# Fitting a helix and a strand to heat shock protein 70

A single aspartate supplies the only charged side chain on the strands of this largely hydrophobic site. The target is a eukaryotic heat shock protein 70, and its partner is a 75-residue minibinder. All structures and effects on binding described here are computed, not measured.

Target sequence: MSDHGEGPVIGIDLGMTYSCVAVWQHDHIVIIVNDQGMRTTPSYVAFTHIERLVGDAAKNQAARNPANSISDAKRLIGRRFSDPLVQSDINLWPFKIIEGPGDKPMIIVDYKGEEKHFSAEETSSMVLRMMREIAEAYLGTTVKNAVVTVPAYFNDSQRSEDGARAWDRP

Starting binder: MSEEELKELLKKVLPDVSDDVIEQFVKFISAMGKRLGYNFSEVLKVYKGDDEWSLYFLVSSGDGVGVKEFKVKKL

The binder's second helix lies across the target's sheet, placing Phe25 and Phe28 against target Val9 and Val147. Its fourth strand pairs through backbone hydrogen bonds with target Ala146, Val148 and Tyr153, and the terminal Leu75 extends the pairing to target Lys144.

Each variant is made from, and compared with, the parent sequence, meaning the best design so far. Residues belong to the binder unless marked as the target's.

## The helix face and the paired strand

If Phe28Ile/Asp63Arg is applied to the binder, binding is predicted to go up. Ile28 keeps target Val9, Ile10, Trp24 and Val147 but covers less surface than the ring. Meanwhile, binder Ile29 reaches target Val147, and Arg35 meets target Ile31 while nearing the like-charged target Arg39. Position 63 has no stable contact in either form, so the smaller side chain at 28 may let the helix settle better. Both mutations enter the parent sequence.

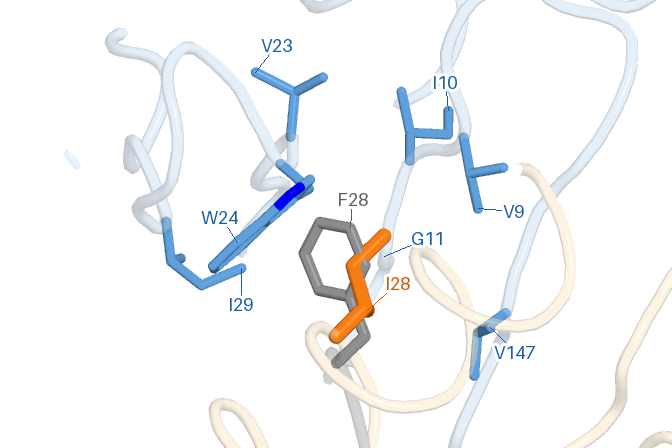
Phe28Ile beside target Val9, Ile10, Trp24 and Val147, with the old side chain gray, the new one orange and target residues blue. Each close-up shows one of several predicted models, with close polar atoms joined by dashes; the text counts only contacts that most of the models share.

What happens to modelled binding with Tyr38Ala/Lys71Thr/Leu75Asn is that it goes down. In the parent sequence, Tyr38 rests on target Phe154, Lys71 on target Val148, and Leu75 on target Arg132 and Lys144. The variant cannot be placed reliably, so lost nonpolar contact is only a plausible explanation. It is set aside.

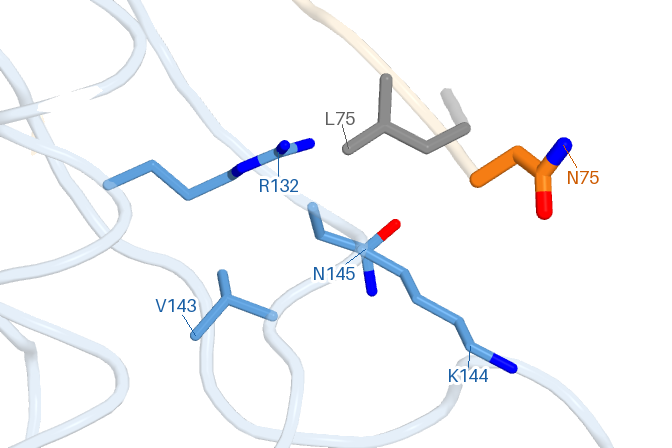
Leu75Asn with target Arg132, Val143 and Lys144.

Predicted affinity for the Lys68Leu/Lys73Val/Lys74Ser variant stays about the same. Leu68 still touches target Ala152 but loses the lysine's hydrogen bonds to target Thr149 and Val150. Val73 keeps the backbone bond to target Ala146, and position 74 remains marginal. New bonds between Ser18 and target Gly5 may offset the losses. The parent sequence stands.

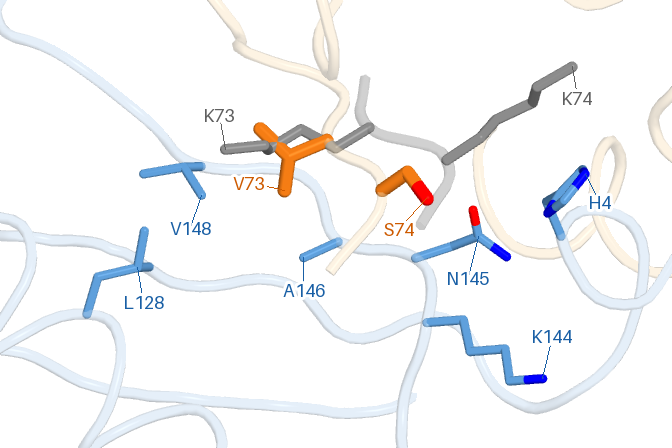
Lys73Val/Lys74Ser near target Lys144, Asn145, Ala146 and Val148.

With Phe25Asn/Gly64Pro introduced, the computed affinity falls, and no dependable bound structure emerges. Phe25 normally covers target Val9, Asn145 and Val147, a mostly nonpolar patch that probably suits a short amide poorly. Proline could also strain the loop where Gly64 grazes target Phe154. Neither mutation is kept.

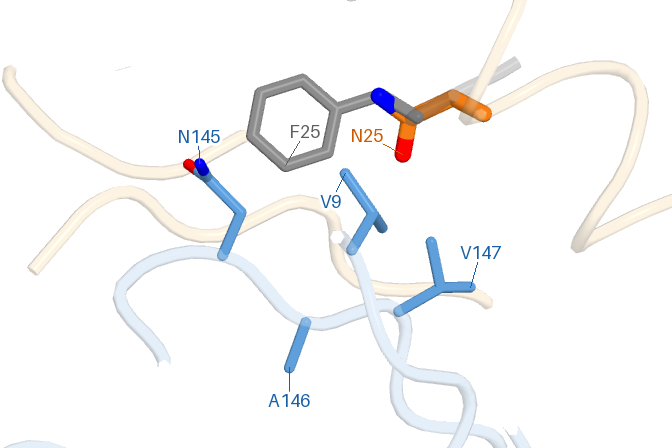
Phe25Asn with target Val9, Asn145 and Val147.

The predicted affinity class for Phe25Tyr/Lys74Arg is essentially unaltered. Tyrosine keeps a ring over target Val9 and Val147, which seems sufficient even without the contact to target Asn145. Arg74, like the lysine, only brushes target Lys144 and Asn145. The parent sequence is retained.

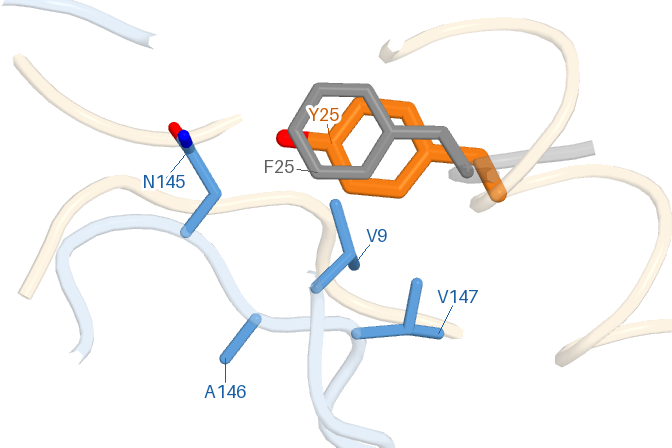
Phe25Tyr against target Val9, Asn145 and Val147.

Think of Ile28Lys/Lys73Met as a large downgrade to predicted binding. The variant has no trustworthy placement, but the old contacts suggest a cause. Ile28 lies among target Val9, Ile10, Trp24 and Val147, where a lysine would shed water without finding a countercharge. A contribution from Met73 cannot be excluded, and both are dropped.

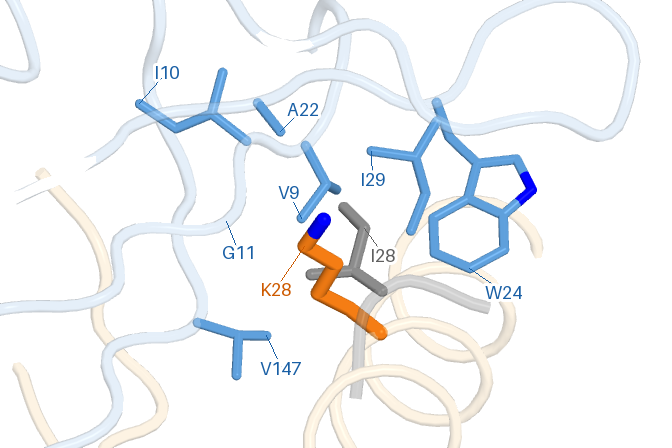
Ile28Lys with target Val9, Ile10, Trp24 and Val147.

## The rim and the ends of the strand

If Leu36Val/Arg63Trp is applied, binding is expected to go down. The contacts do not explain this: Leu36 only skims target Asp13, Arg63 has no consistent partner, and the variant's position on the target is uncertain. Valine's weak preference for helices, or an exposed tryptophan, might unsettle the binder itself. The variant is discarded.

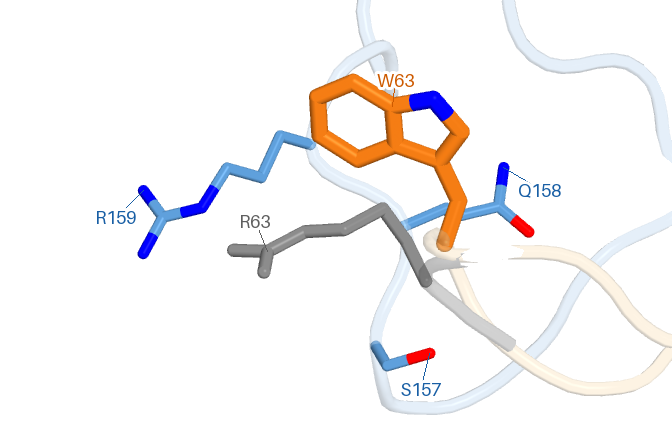
Arg63Trp near target Ser157, Gln158 and Arg159, with the variant laid onto the earlier design's pose.

What happens to predicted binding with Lys73Leu/Lys74Arg is that it goes up sharply. Leu73 preserves the backbone bond to target Ala146 and the packing against target Val148, while Arg74 now hydrogen-bonds to target Asn145. Leucine is a natural neighbour for valine, but these modest changes hardly explain so large a gain. Arg74 brings no benefit alongside Tyr25, so the effect may depend on the combination. Both join the parent sequence.

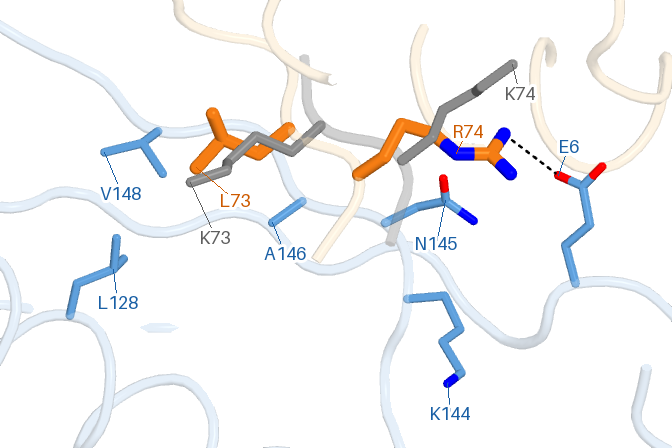
Lys73Leu/Lys74Arg beside target Asn145, Ala146 and Val148.

Predicted affinity for the Ser18Pro/Lys68Trp variant stays roughly level. Pro18 makes firmer contact with target Glu6. Trp68 trades the lysine's hydrogen bond to the backbone of target Val150 for one to target Thr149, and leans on target Ala152. The exchanges appear to balance, and neither mutation is adopted here.

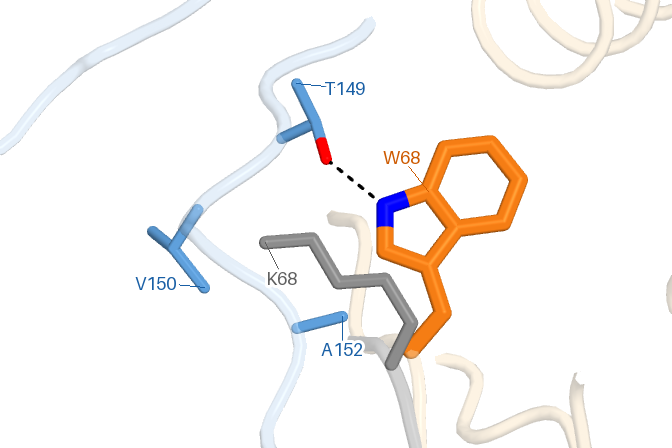
Lys68Trp near target Thr149, Val150 and Ala152, with the old binder laid onto the new pose.

With Lys68Trp/Phe70Val/Lys71Gln introduced, the modelled affinity rises. Trp68 lies against target Thr149 and Ala152, Val70 keeps target Thr149 but releases target Val147, and Gln71 maintains the backbone bond to target Val148. Tyr38 also gains packing and a hydrogen bond to the backbone of target Ala152. Since Trp68 gives no gain with Pro18, it may need the smaller neighbour at 70, though no variant isolates that effect. All three are carried forward.

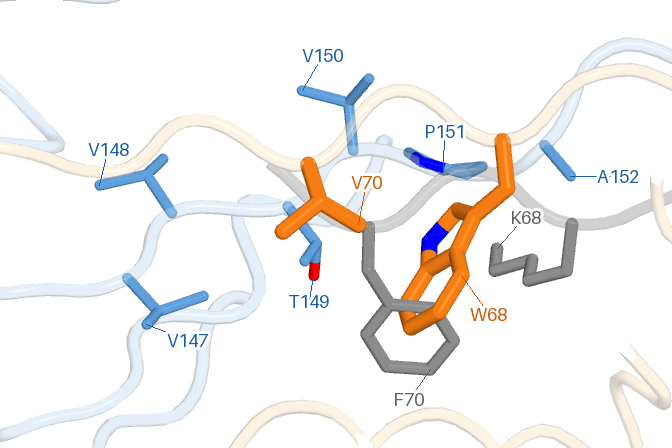
Lys68Trp/Phe70Val along target Val147, Thr149 and Ala152.

## The sheet beneath the helix

In predicted affinity, Phe25Ile/Arg63Glu/Arg74Lys classes as about unaltered. Ile25 still covers target Val9 and Val147, so an aromatic ring seems optional. Position 63, now against target Phe154, holds that contact with either charge. Lys74 loses the hydrogen bond to target Asn145, suggesting that this bond alone does not account for the earlier large gain. The parent sequence stays.

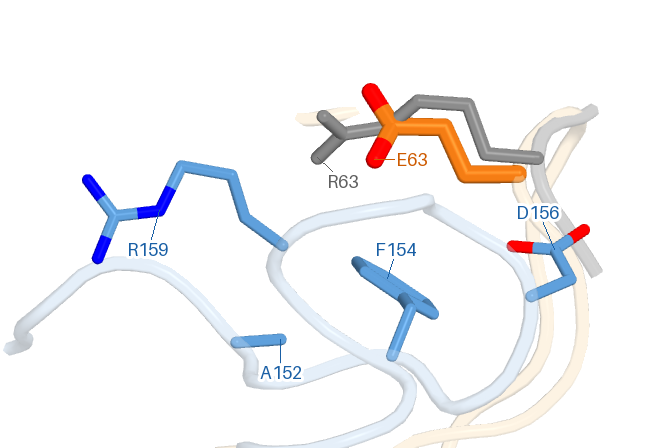
Arg63Glu near target Phe154, Asp156 and Arg159.

Think of Phe25Leu/Val67Thr/Trp68Tyr as a severe downgrade to computed binding. Surprisingly little changes: Leu25 retains target Val9 and Val147, Thr67 still pairs with target Tyr153, and Tyr68 touches the same residues as the tryptophan. Tyr38 loses its hydrogen bond to target Ala152, but Glu69 gains a backbone bond to target Val150. The contacts leave the size of the drop unexplained, and all three mutations are rejected.

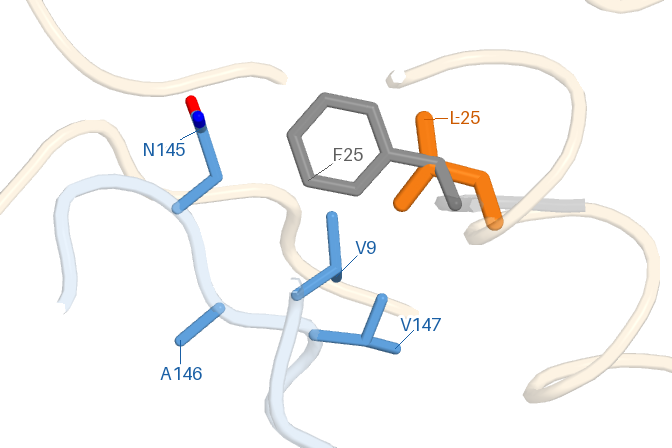
Phe25Leu over target Val9, Asn145 and Val147.

If Met32Phe/Leu36Lys/Gly62Ala is applied, binding is predicted to go up. Phe32 keeps the methionine's contacts with target Gly11, Ile12, Asp13 and Thr149, and adds target Ala22. Lys36 forms a salt bridge with target Asp13, the lone charge on the site's strands, which leucine scarcely reaches. Ala62 makes no lasting contact. Charge pairing and fuller packing are both plausible contributors, and all three mutations pass into the parent sequence.

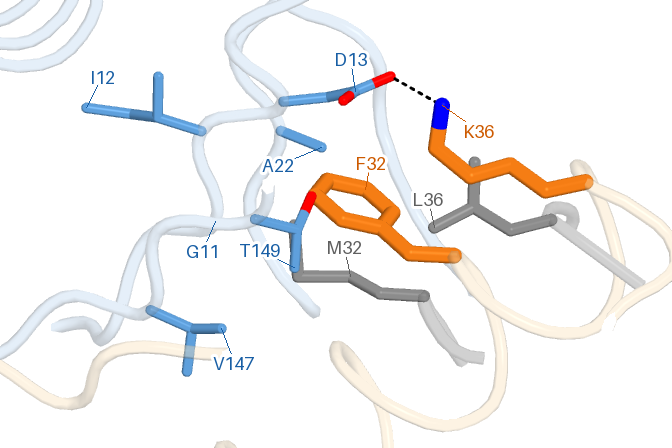
Met32Phe/Leu36Lys with target Gly11, Asp13, Ala22 and Thr149.

## Side chains along the strand and helix

What happens to modelled binding with Gln71Ala/Leu75Ile is that it more or less stays put. The backbone bonds to target Val148 and Lys144 survive, as they need no particular side chain. Ile75 loses target Val143 but still rests against target Arg132 and Lys144. Neither mutation is retained.

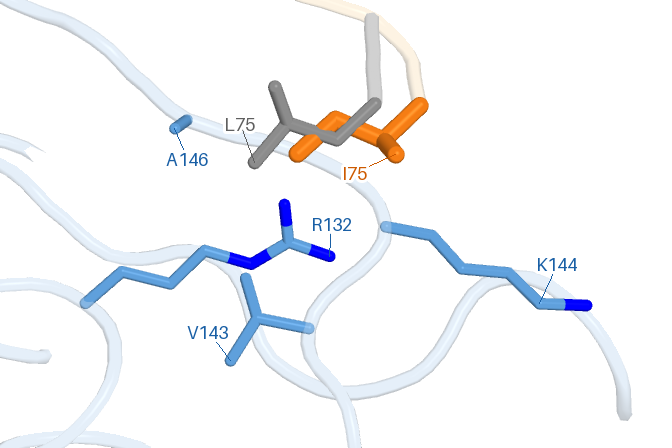
Leu75Ile beside target Arg132, Val143 and Lys144.

Predicted affinity for the Tyr56Pro/Leu73Thr variant stays much the same. Position 56, in the binder's third strand, has no regular target partner before or after. Thr73 gives up packing against target Val148 but keeps the backbone bond to target Ala146, so leucine appears dispensable in this setting. The parent sequence is unchanged.

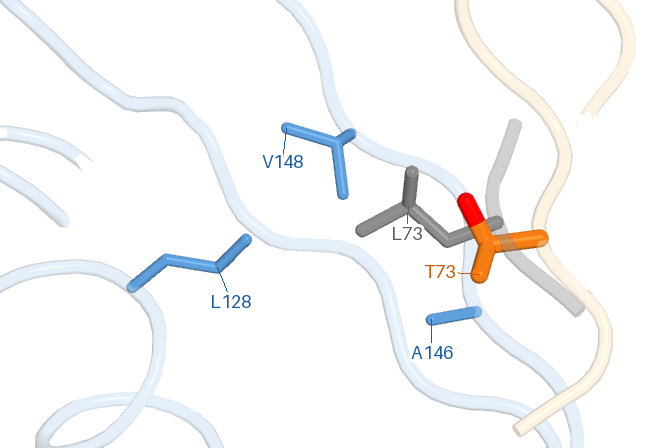
Leu73Thr near target Leu128, Ala146 and Val148.

With Val21Leu/Phe25Met/Phe32Gln introduced, the expected affinity holds about steady. Leu21 still touches target Val9, and Met25 covers target Val9 and Val147. Gln32 surrenders most of the ring's packing, just grazing target Asp13 and Thr149. That tolerance hints that Lys36 matters more than Phe32 in their shared gain, although the accompanying mutations could mask a loss. The variant is not taken forward.

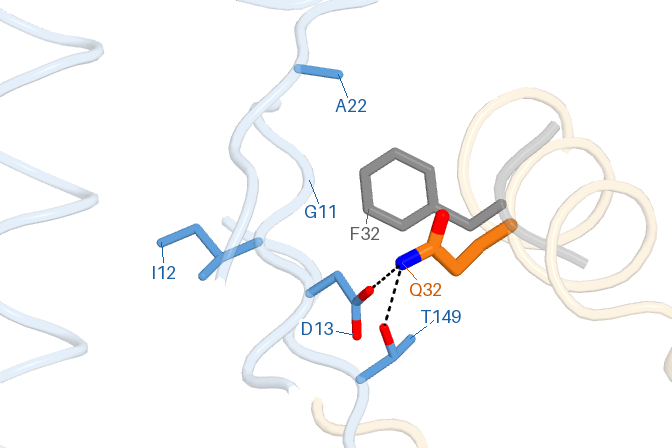
Phe32Gln with target Gly11, Asp13, Ala22 and Thr149.

The computed affinity class for Glu69Phe/Val70Ala is effectively unaltered. Phe69 packs against target Val150 and pairs with its backbone, where glutamate makes only glancing contact. Ala70 largely withdraws from target Thr149, so one change may cancel the other. The parent sequence remains in place.

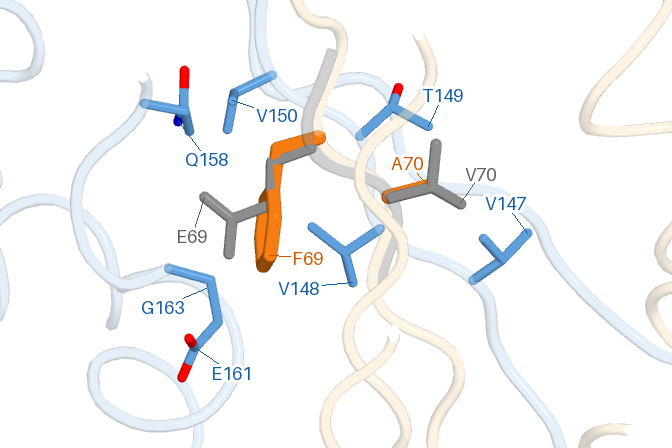
Glu69Phe/Val70Ala along target Val147, Val148, Thr149 and Val150.

Think of Tyr38Ile/Glu69Gln/Gln71Ile as roughly neutral for predicted binding. Lacking the hydroxyl and ring, Ile38 loses the hydrogen bond to target Ala152 and the contact with target Phe154. Gln69 gains packing and a backbone bond with target Val150, perhaps in compensation, while Ile71 stays paired with target Val148. These mutations are not kept.

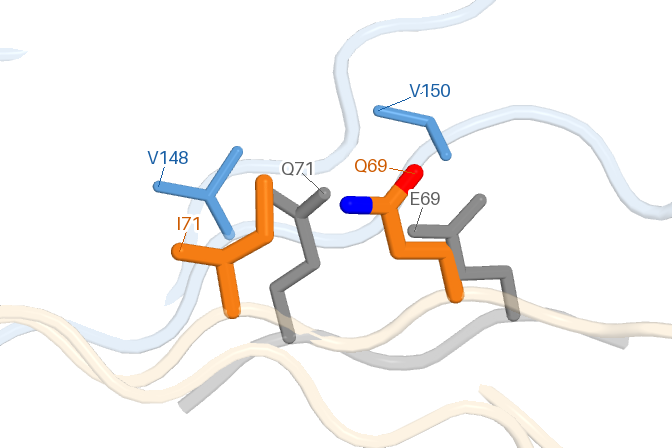
Gln71Ile/Glu69Gln beside target Val148 and Val150.

## What the target wants from a binder

The best design overall is the parent sequence produced by Met32Phe/Leu36Lys/Gly62Ala, which also carries Phe28Ile/Asp63Arg, Lys73Leu/Lys74Arg and Lys68Trp/Phe70Val/Lys71Gln. Its predicted binding is far better than that of the starting binder, and its interface is modelled with confidence.

Final binder: MSEEELKELLKKVLPDVSDDVIEQFVKIISAFGKRKGYNFSEVLKVYKGDDEWSLYFLVSSARGVGVWEVQVLRL

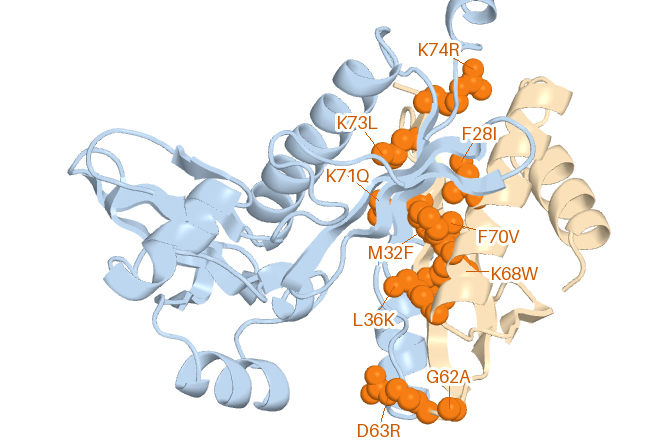
The whole final complex, with the target pale blue, the binder pale orange and side chains that differ from the start as orange spheres.

On the helix, the predictions favor a hydrophobic face over target Val9, Ile10 and Val147. Isoleucine suits position 28, and position 25 accepts phenylalanine, tyrosine, isoleucine or methionine, although leucine there belongs to one much poorer combination. Further along, they favor a lysine at 36 paired with target Asp13. Phenylalanine at 32 packs broadly but appears replaceable.

On the strand, they favor backbone pairing from positions 67, 71, 73 and 75 to target Tyr153, Val148, Ala146 and Lys144, respectively. Side chains have more freedom here, especially at 69 and 71. The favored combinations are Leu73 with Arg74, and Trp68 with Val70 and Gln71, with leucine or isoleucine closing the chain at 75.

The predictions argue against a charge at 28, asparagine at 25 or 75, proline at 64, Val36 together with Trp63, and Leu25 together with Thr67 and Tyr68. Each warning comes from a variant with several mutations, so it applies most firmly to the combination in which it appears.